Scientist: The target is an EfeO-type cupredoxin-like domain-containing protein from the Sinorhizobium/Ensifer group.

Target sequence: MRAVILLTMVGTVSASVCHAGERRIGMAGMAYSPSMIEAKVGDMLVFVNDDTQAHNVLIATVGFSTDLGKQDPGSQTTLTVRKSGRFDVECVIHEGMHARVVVRP

Starting minibinder: SEEAARLFVEAVEILQREGREEFIRFFERHLIQNPVYRRLYQRYRADPRGGQRIMERIYRGERRYFEEQRRRQ

The predicted pose of the binder on its target:
């Protein structure tokens, strides 16, 4: 019974599993969720298509330009942010679908 | 690159001022090799109204970026 009290290591485990800067962005209902993302340099943005339609992750903002391509239902793609600033994410399939990312140092 | 973004700003202004035919010629000459702008162009060709709205949103952000950069120099 005294061995059960030695499970105080739970707090230590929680610290070791703190998320290494992952930010999940869902794509569902013709929207990114959340549509305003705060991140830090080094974070990984994980775009997950939770919808039944294809979506797309395109960034045209100067300094951040990339096309992560079409995301079929159930797929995901990642982007590691390597510098501070702001950029917009666009779905070119659904013209009203966009998000803003703000990256702190 | 900033050079490609400047050409994209010019391409959208050509679309607004000169029309679709001049925009297509300019884009295919100067921007077709850029994968990000090519994706936007493909959307425009498939759906000119929707594609133009997306391109114009991006255009306004890029124009603002260059105006801001010029003001700091």
């Amino acid at each position: 019974m005294r061995a059960v009290i030695l499970l105080t290591m739970v707090g230590t485990v929680s610290a070791s599993v703190c998320h290494a800067g992952e930010r999940r962005i869902g794509m569902a209902g013709m929207a990114y969720s959340p549509s305003m993302i705060e991140a830090k340099v080094g974070d990984m943005l994980v775009f997950v298509n939770d919808d039944t339609q294809a979506h797309n992750v395109l960034i045209a903002t100067v300094g951040f330009s990339t096309d992560l391509g079409k995301q079929d239902p159930g797929s995901q793609t990642t982007l590691t942010v390597r510098k501070s600033g702001r950029f917009d994410v666009e779905c070119v399939i659904h013209e009203g679908m966009h998000a803003r990312v703000v990256v702190r140092p | 690159s900033e050079e490609a973004a400047r050409l994209f700003v010019e391409a959208v202004e050509i679309l607004q001022r000169e029309g679709r035919e001049e925009f297509i010629r300019f884009f295919e000459r100067h921007l077709i090799q850029n994968p990000v702008y090519r994706r936007l162009y493909q959307r425009y060709r498939a759906d000119p109204r929707g594609g133009q709205r997306i391109m114009e949103r991006i255009y306004r952000g890029e124009r603002r970026y260059f105006e801001e950069q010029r003001r700091r120099q």

Colleague: All structures and outcomes here are computed, not measured.

Scientist: Binder Leu40, in helix 3, rests against target Leu58. Does p.Leu40Tyr send binding up, down, or leave it flat?

Colleague: Far down, in the prediction. The variant has no reliable placement, possibly because tyrosine is too bulky to fit against that target strand.

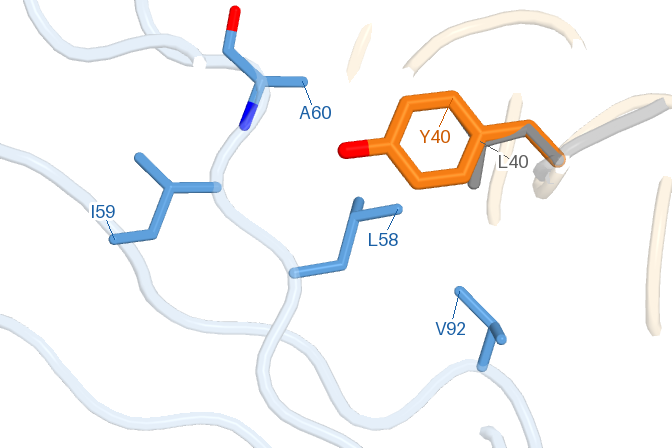
p.Leu40Tyr laid onto the starting pose, old side chain gray and new orange, with target Leu58, Ala60 and Val92 in blue. Only one of the repeated predictions is pictured each time, with dashes for its possible hydrogen bonds; the description keeps to bonds found in a majority of the models.

Scientist: Binder Ile54, in helix 4, touches target Val92 and Glu95. Does p.Ile54Leu impair binding?

Colleague: No, predicted binding improves, making this the current lead. Leucine meets target Glu90 and Val92, where its different branching may fit better. Binder Val36 and Glu62 pick up target Ser65 and Val62, respectively, while target Glu95 loses its salt bridge to binder Arg43 and its backbone hydrogen bond to binder Arg57.

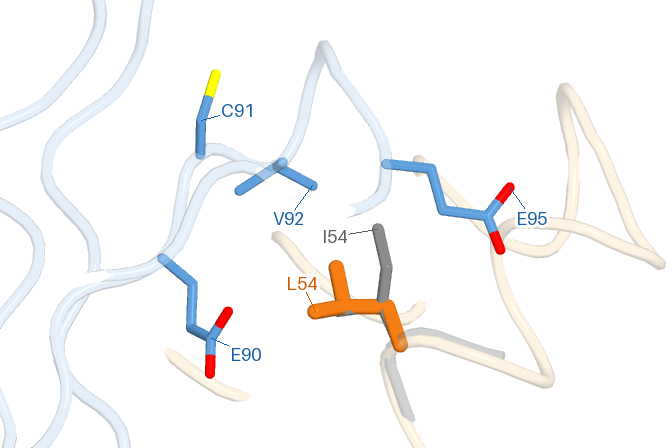
p.Ile54Leu with target Glu90, Val92 and Glu95.

Scientist: Binder Arg57, in helix 4, forms a salt bridge with target Glu90. Does p.Arg57Ile lose or gain affinity against the current lead?

Colleague: It loses a great deal of predicted affinity, and no dependable binding mode emerges. Isoleucine probably lacks the reach and charge this acidic spot needs.

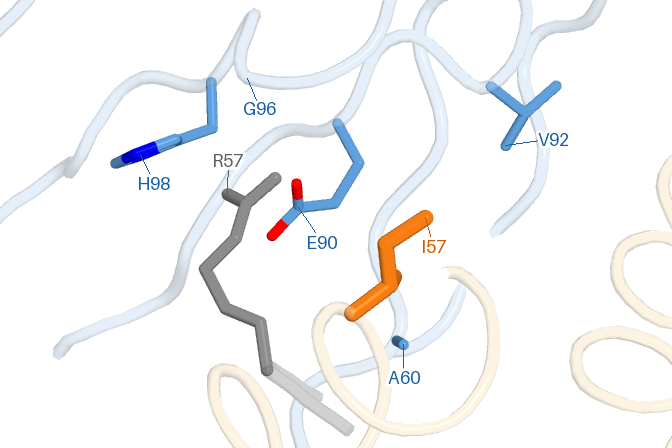
p.Arg57Ile with target Glu90, Val92 and His98.

Scientist: Is p.Arg57Ser, replacing the same bridging arginine, a gain-of-affinity substitution?

Colleague: No, computed affinity falls sharply, and the binder's placement is again uncertain. A small polar group apparently cannot replace the charge pair either.

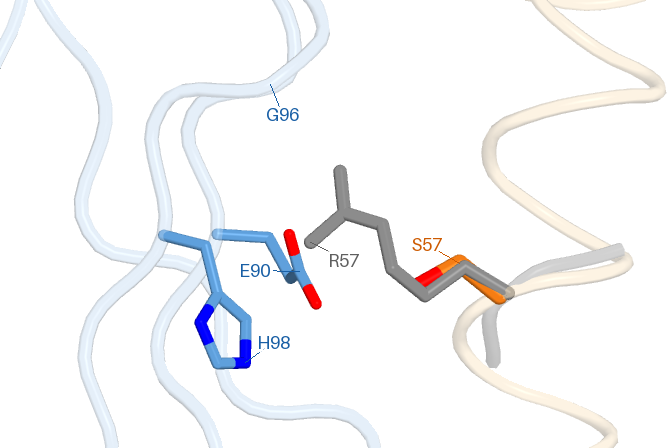
p.Arg57Ser with target Glu90, Gly96 and His98.

Scientist: Binder Glu62, in helix 4, lies against Val62 in a target loop. Up, down, or flat for p.Glu62His?

Colleague: Up by a large predicted margin, so it joins Leu54 in the current lead. Histidine keeps that contact, and binder Ala5 now reaches the same valine. A largely neutral ring may suit this hydrophobic neighbor better than a carboxylate.

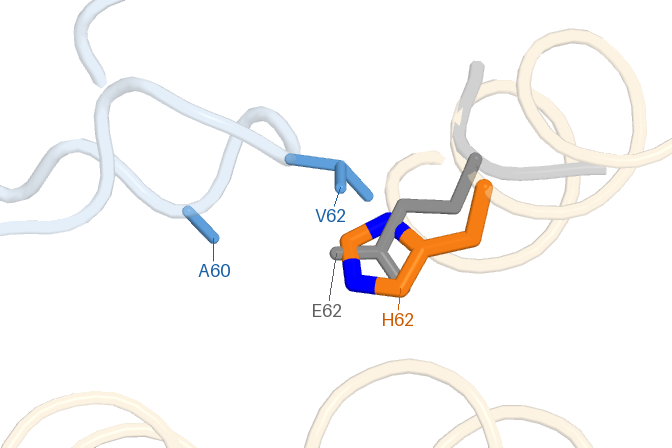
p.Glu62His with target Ala60 and Val62.

Scientist: Does p.Arg57Ala, at the binder position that pairs with target Glu90, impair binding?

Colleague: Yes, modelled binding is severely impaired. Alanine makes no lasting target contact. It favors helices, so the missing salt bridge is a likelier cause than a weakened helix.

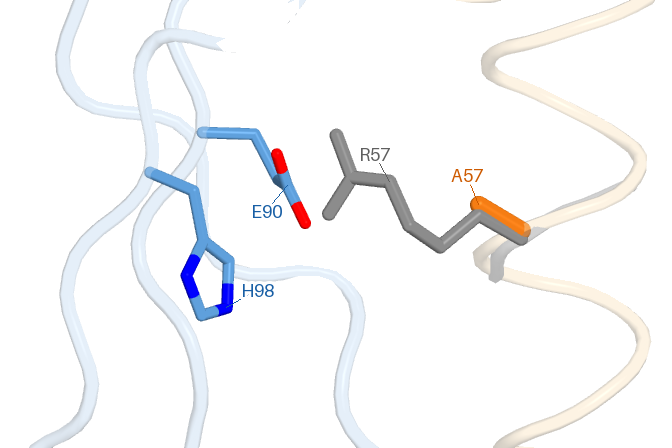
p.Arg57Ala with target Glu90 and His98.

Scientist: Binder Gln69, late in helix 4, has no persistent target contact. Does p.Gln69Arg lose or gain affinity?

Colleague: Neither, by the prediction, so Gln69 stays. Arginine finds no steady partner either, presumably because it sits too far from the target.

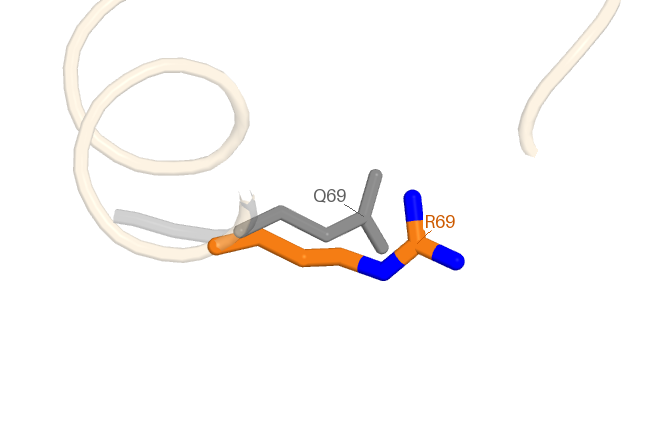
p.Gln69Arg, with no target residue near enough to draw.

Scientist: Binder Glu2, in helix 1, grazes target Val62. Is p.Glu2Lys a gain-of-affinity substitution?

Colleague: No, expected affinity is essentially unchanged, and Glu2 stays. Lysine also just brushes the valine, suggesting that charge matters little at this edge.

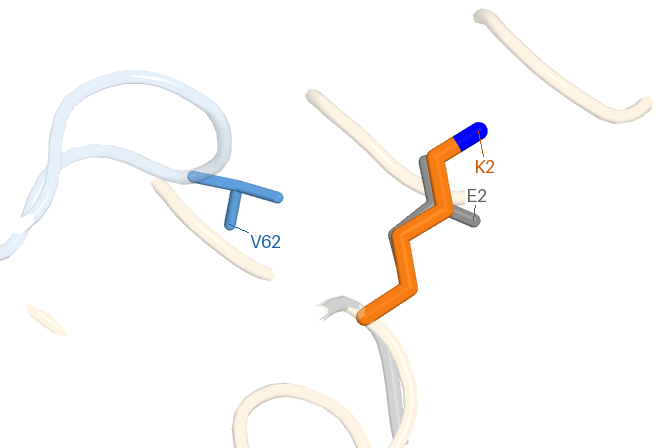
p.Glu2Lys with target Val62.

Scientist: Binder Leu54 sits against target Glu90 and Val92. Is binding up, down, or flat with p.Leu54Tyr?

Colleague: Down, in the model. Tyrosine keeps both contacts and adds a hydrogen bond to target Glu90, but accommodating the ring may cost more than that bond returns.

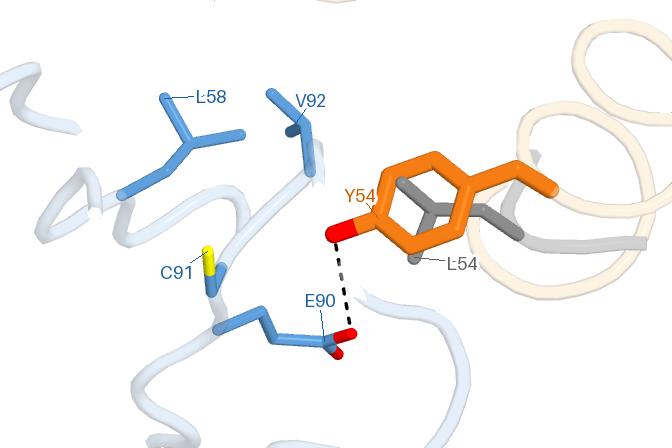
p.Leu54Tyr with target Leu58, Glu90 and Val92.

Scientist: Does p.Leu54Asp, replacing that same packed leucine, impair binding?

Colleague: Yes, predicted binding is greatly impaired. Aspartate only skims target Val92 and Glu95. It likely sacrifices hydrophobic packing while bringing negative charge to an already acidic patch.

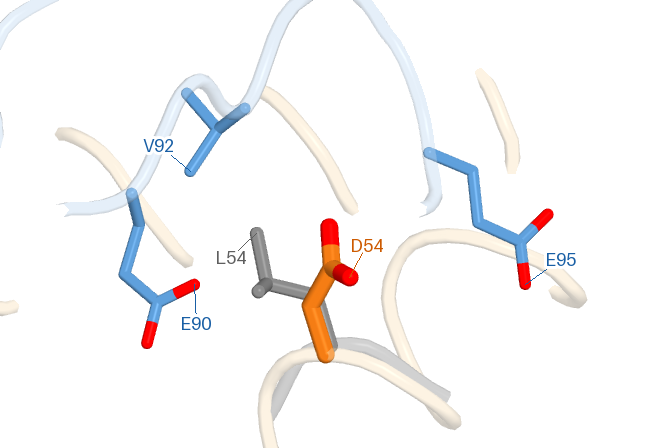
p.Leu54Asp with target Glu90, Val92 and Glu95.

Scientist: Binder Arg39, in helix 3, touches target Leu58 and Val92 and forms a salt bridge with target Asp67. Does p.Arg39Leu lose or gain affinity?

Colleague: It loses predicted affinity. Leucine preserves both hydrophobic contacts but not the bridge, which suggests that the charge pair contributes beyond packing alone.

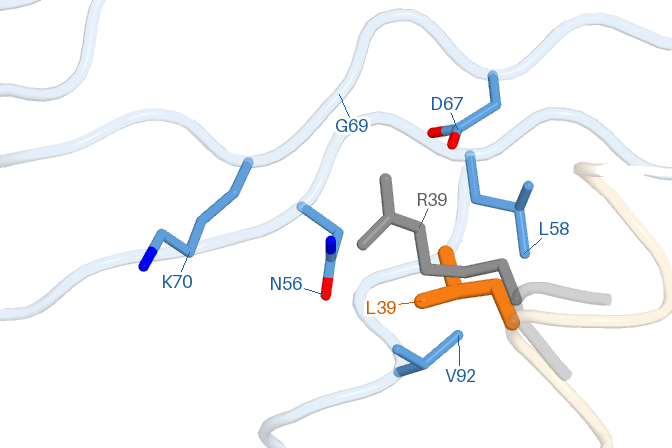
p.Arg39Leu with target Leu58, Asp67 and Val92.

Scientist: Binder Arg43, in helix 3, leans on target Val92 and hydrogen-bonds to the target backbone at Val92 and Ile93. Is p.Arg43Trp a gain-of-affinity substitution?

Colleague: No, computed affinity is about the same, so it is not kept. Tryptophan lies against both residues and retains only the bond to target Val92. The added packing may offset the lost bond.

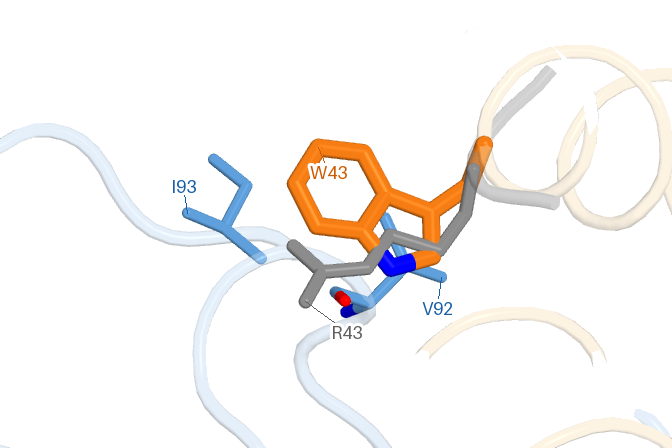
p.Arg43Trp with target Val92 and Ile93.

Scientist: Binder Tyr65, in helix 4, contacts target Val62. Up, down, or flat for p.Tyr65Trp?

Colleague: Flat, as modelled. Tryptophan meets the same valine, and its extra surface seems to add nothing useful.

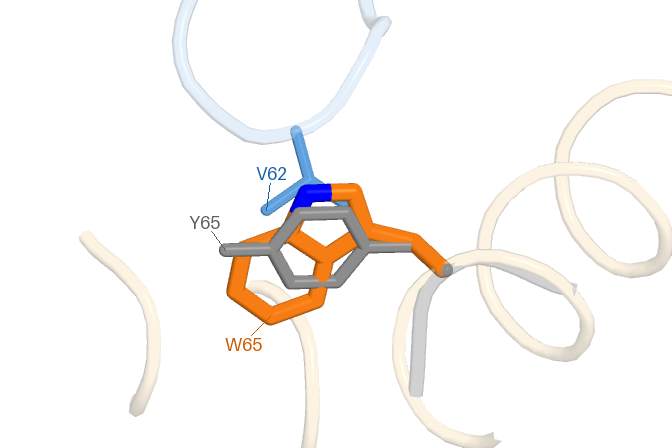
p.Tyr65Trp with target Val62.

Scientist: Does p.Tyr65His, at that same contact, impair binding?

Colleague: No, predicted binding is left intact, and the current lead keeps Tyr65. Histidine also rests on target Val62, so rings of several sizes appear to serve.

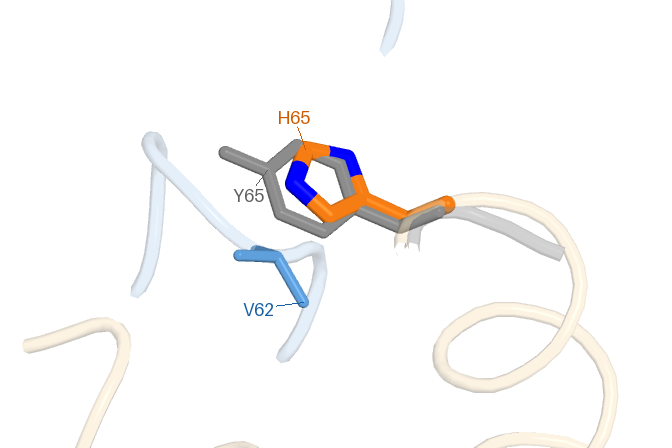
p.Tyr65His with target Val62.

Scientist: Binder Arg43 still bonds to the backbone of target Val92 and Ile93. Does p.Arg43Gly lose or gain affinity?

Colleague: It gains predicted affinity and enters the current lead. Glycine hardly reaches target Val92, but binder Arg57 gains a salt bridge and a backbone hydrogen bond with target Glu95. Removing a bulky side chain may let that target loop settle against helix 4, which would explain why tryptophan brings no such benefit.

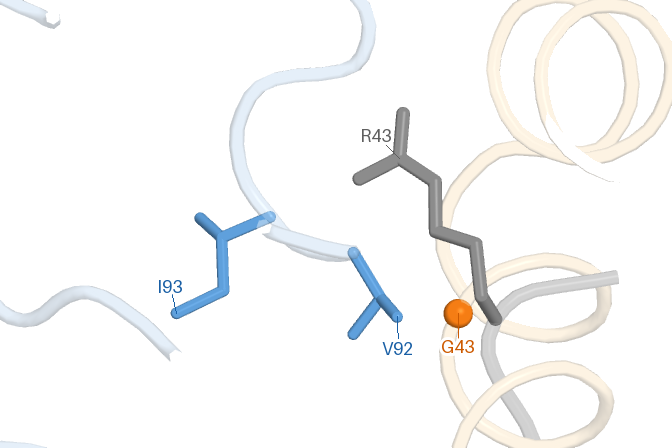
p.Arg43Gly with target Val92 and Ile93.

Scientist: Binder Arg53, in helix 4, lies along target Glu95 and forms a salt bridge with it. Is p.Arg53Lys a gain-of-affinity substitution?

Colleague: No, modelled affinity is about level, so Arg53 stays. Lysine keeps the packing without the bridge. Binder Ala5 also loses target Val62, and binder Arg57 its bond to the target Glu95 backbone. The contacts don't explain why this trial costs so little.

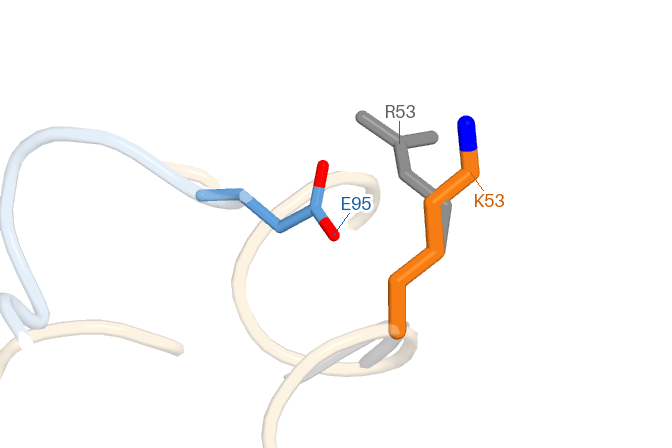
p.Arg53Lys with target Glu95.

Scientist: Which design ranks best overall?

Colleague: The p.Arg43Gly/p.Ile54Leu/p.Glu62His variant, predicted to bind far better than the start: SEEAARLFVEAVEILQREGREEFIRFFERHLIQNPVYRRLYQGYRADPRGGQRLMERIYRGHRRYFEEQRRRQ

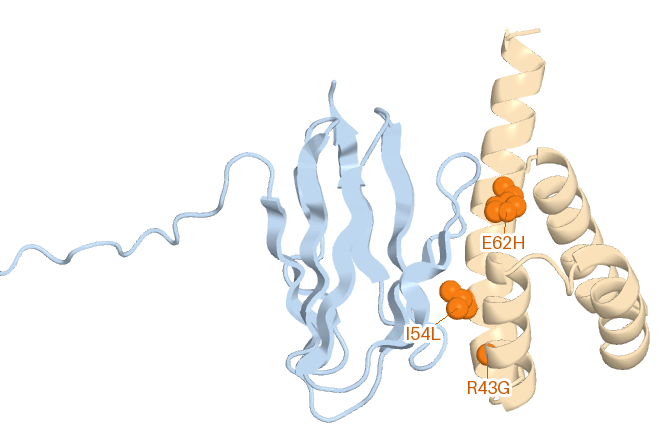
The final complex, target pale blue and binder pale orange, with p.Arg43Gly/p.Ile54Leu/p.Glu62His shown as orange spheres.

Scientist: What does this target want from a binder?

Colleague: The predictions favor compact hydrophobic packing flanked by long, positive side chains. On helix 3, binder Val36 and Leu40 cover target Leu58, while binder Arg39 pairs with target Asp67. On helix 4, binder Leu54 and Ile58 meet target Val92 and Ala60, respectively, and binder Arg57, which tolerates none of the replacements tried, engages target Glu90 and Glu95. Beside target Val62, histidine is strongly preferred to glutamate at binder position 62. At binder position 43, glycine does better than either large residue.

They disfavor removing binder Arg39 or Arg57, putting tyrosine at 40 or 54, and placing aspartate at 54. The substitutions tried at binder positions 2, 53, 65 and 69 make little predicted difference.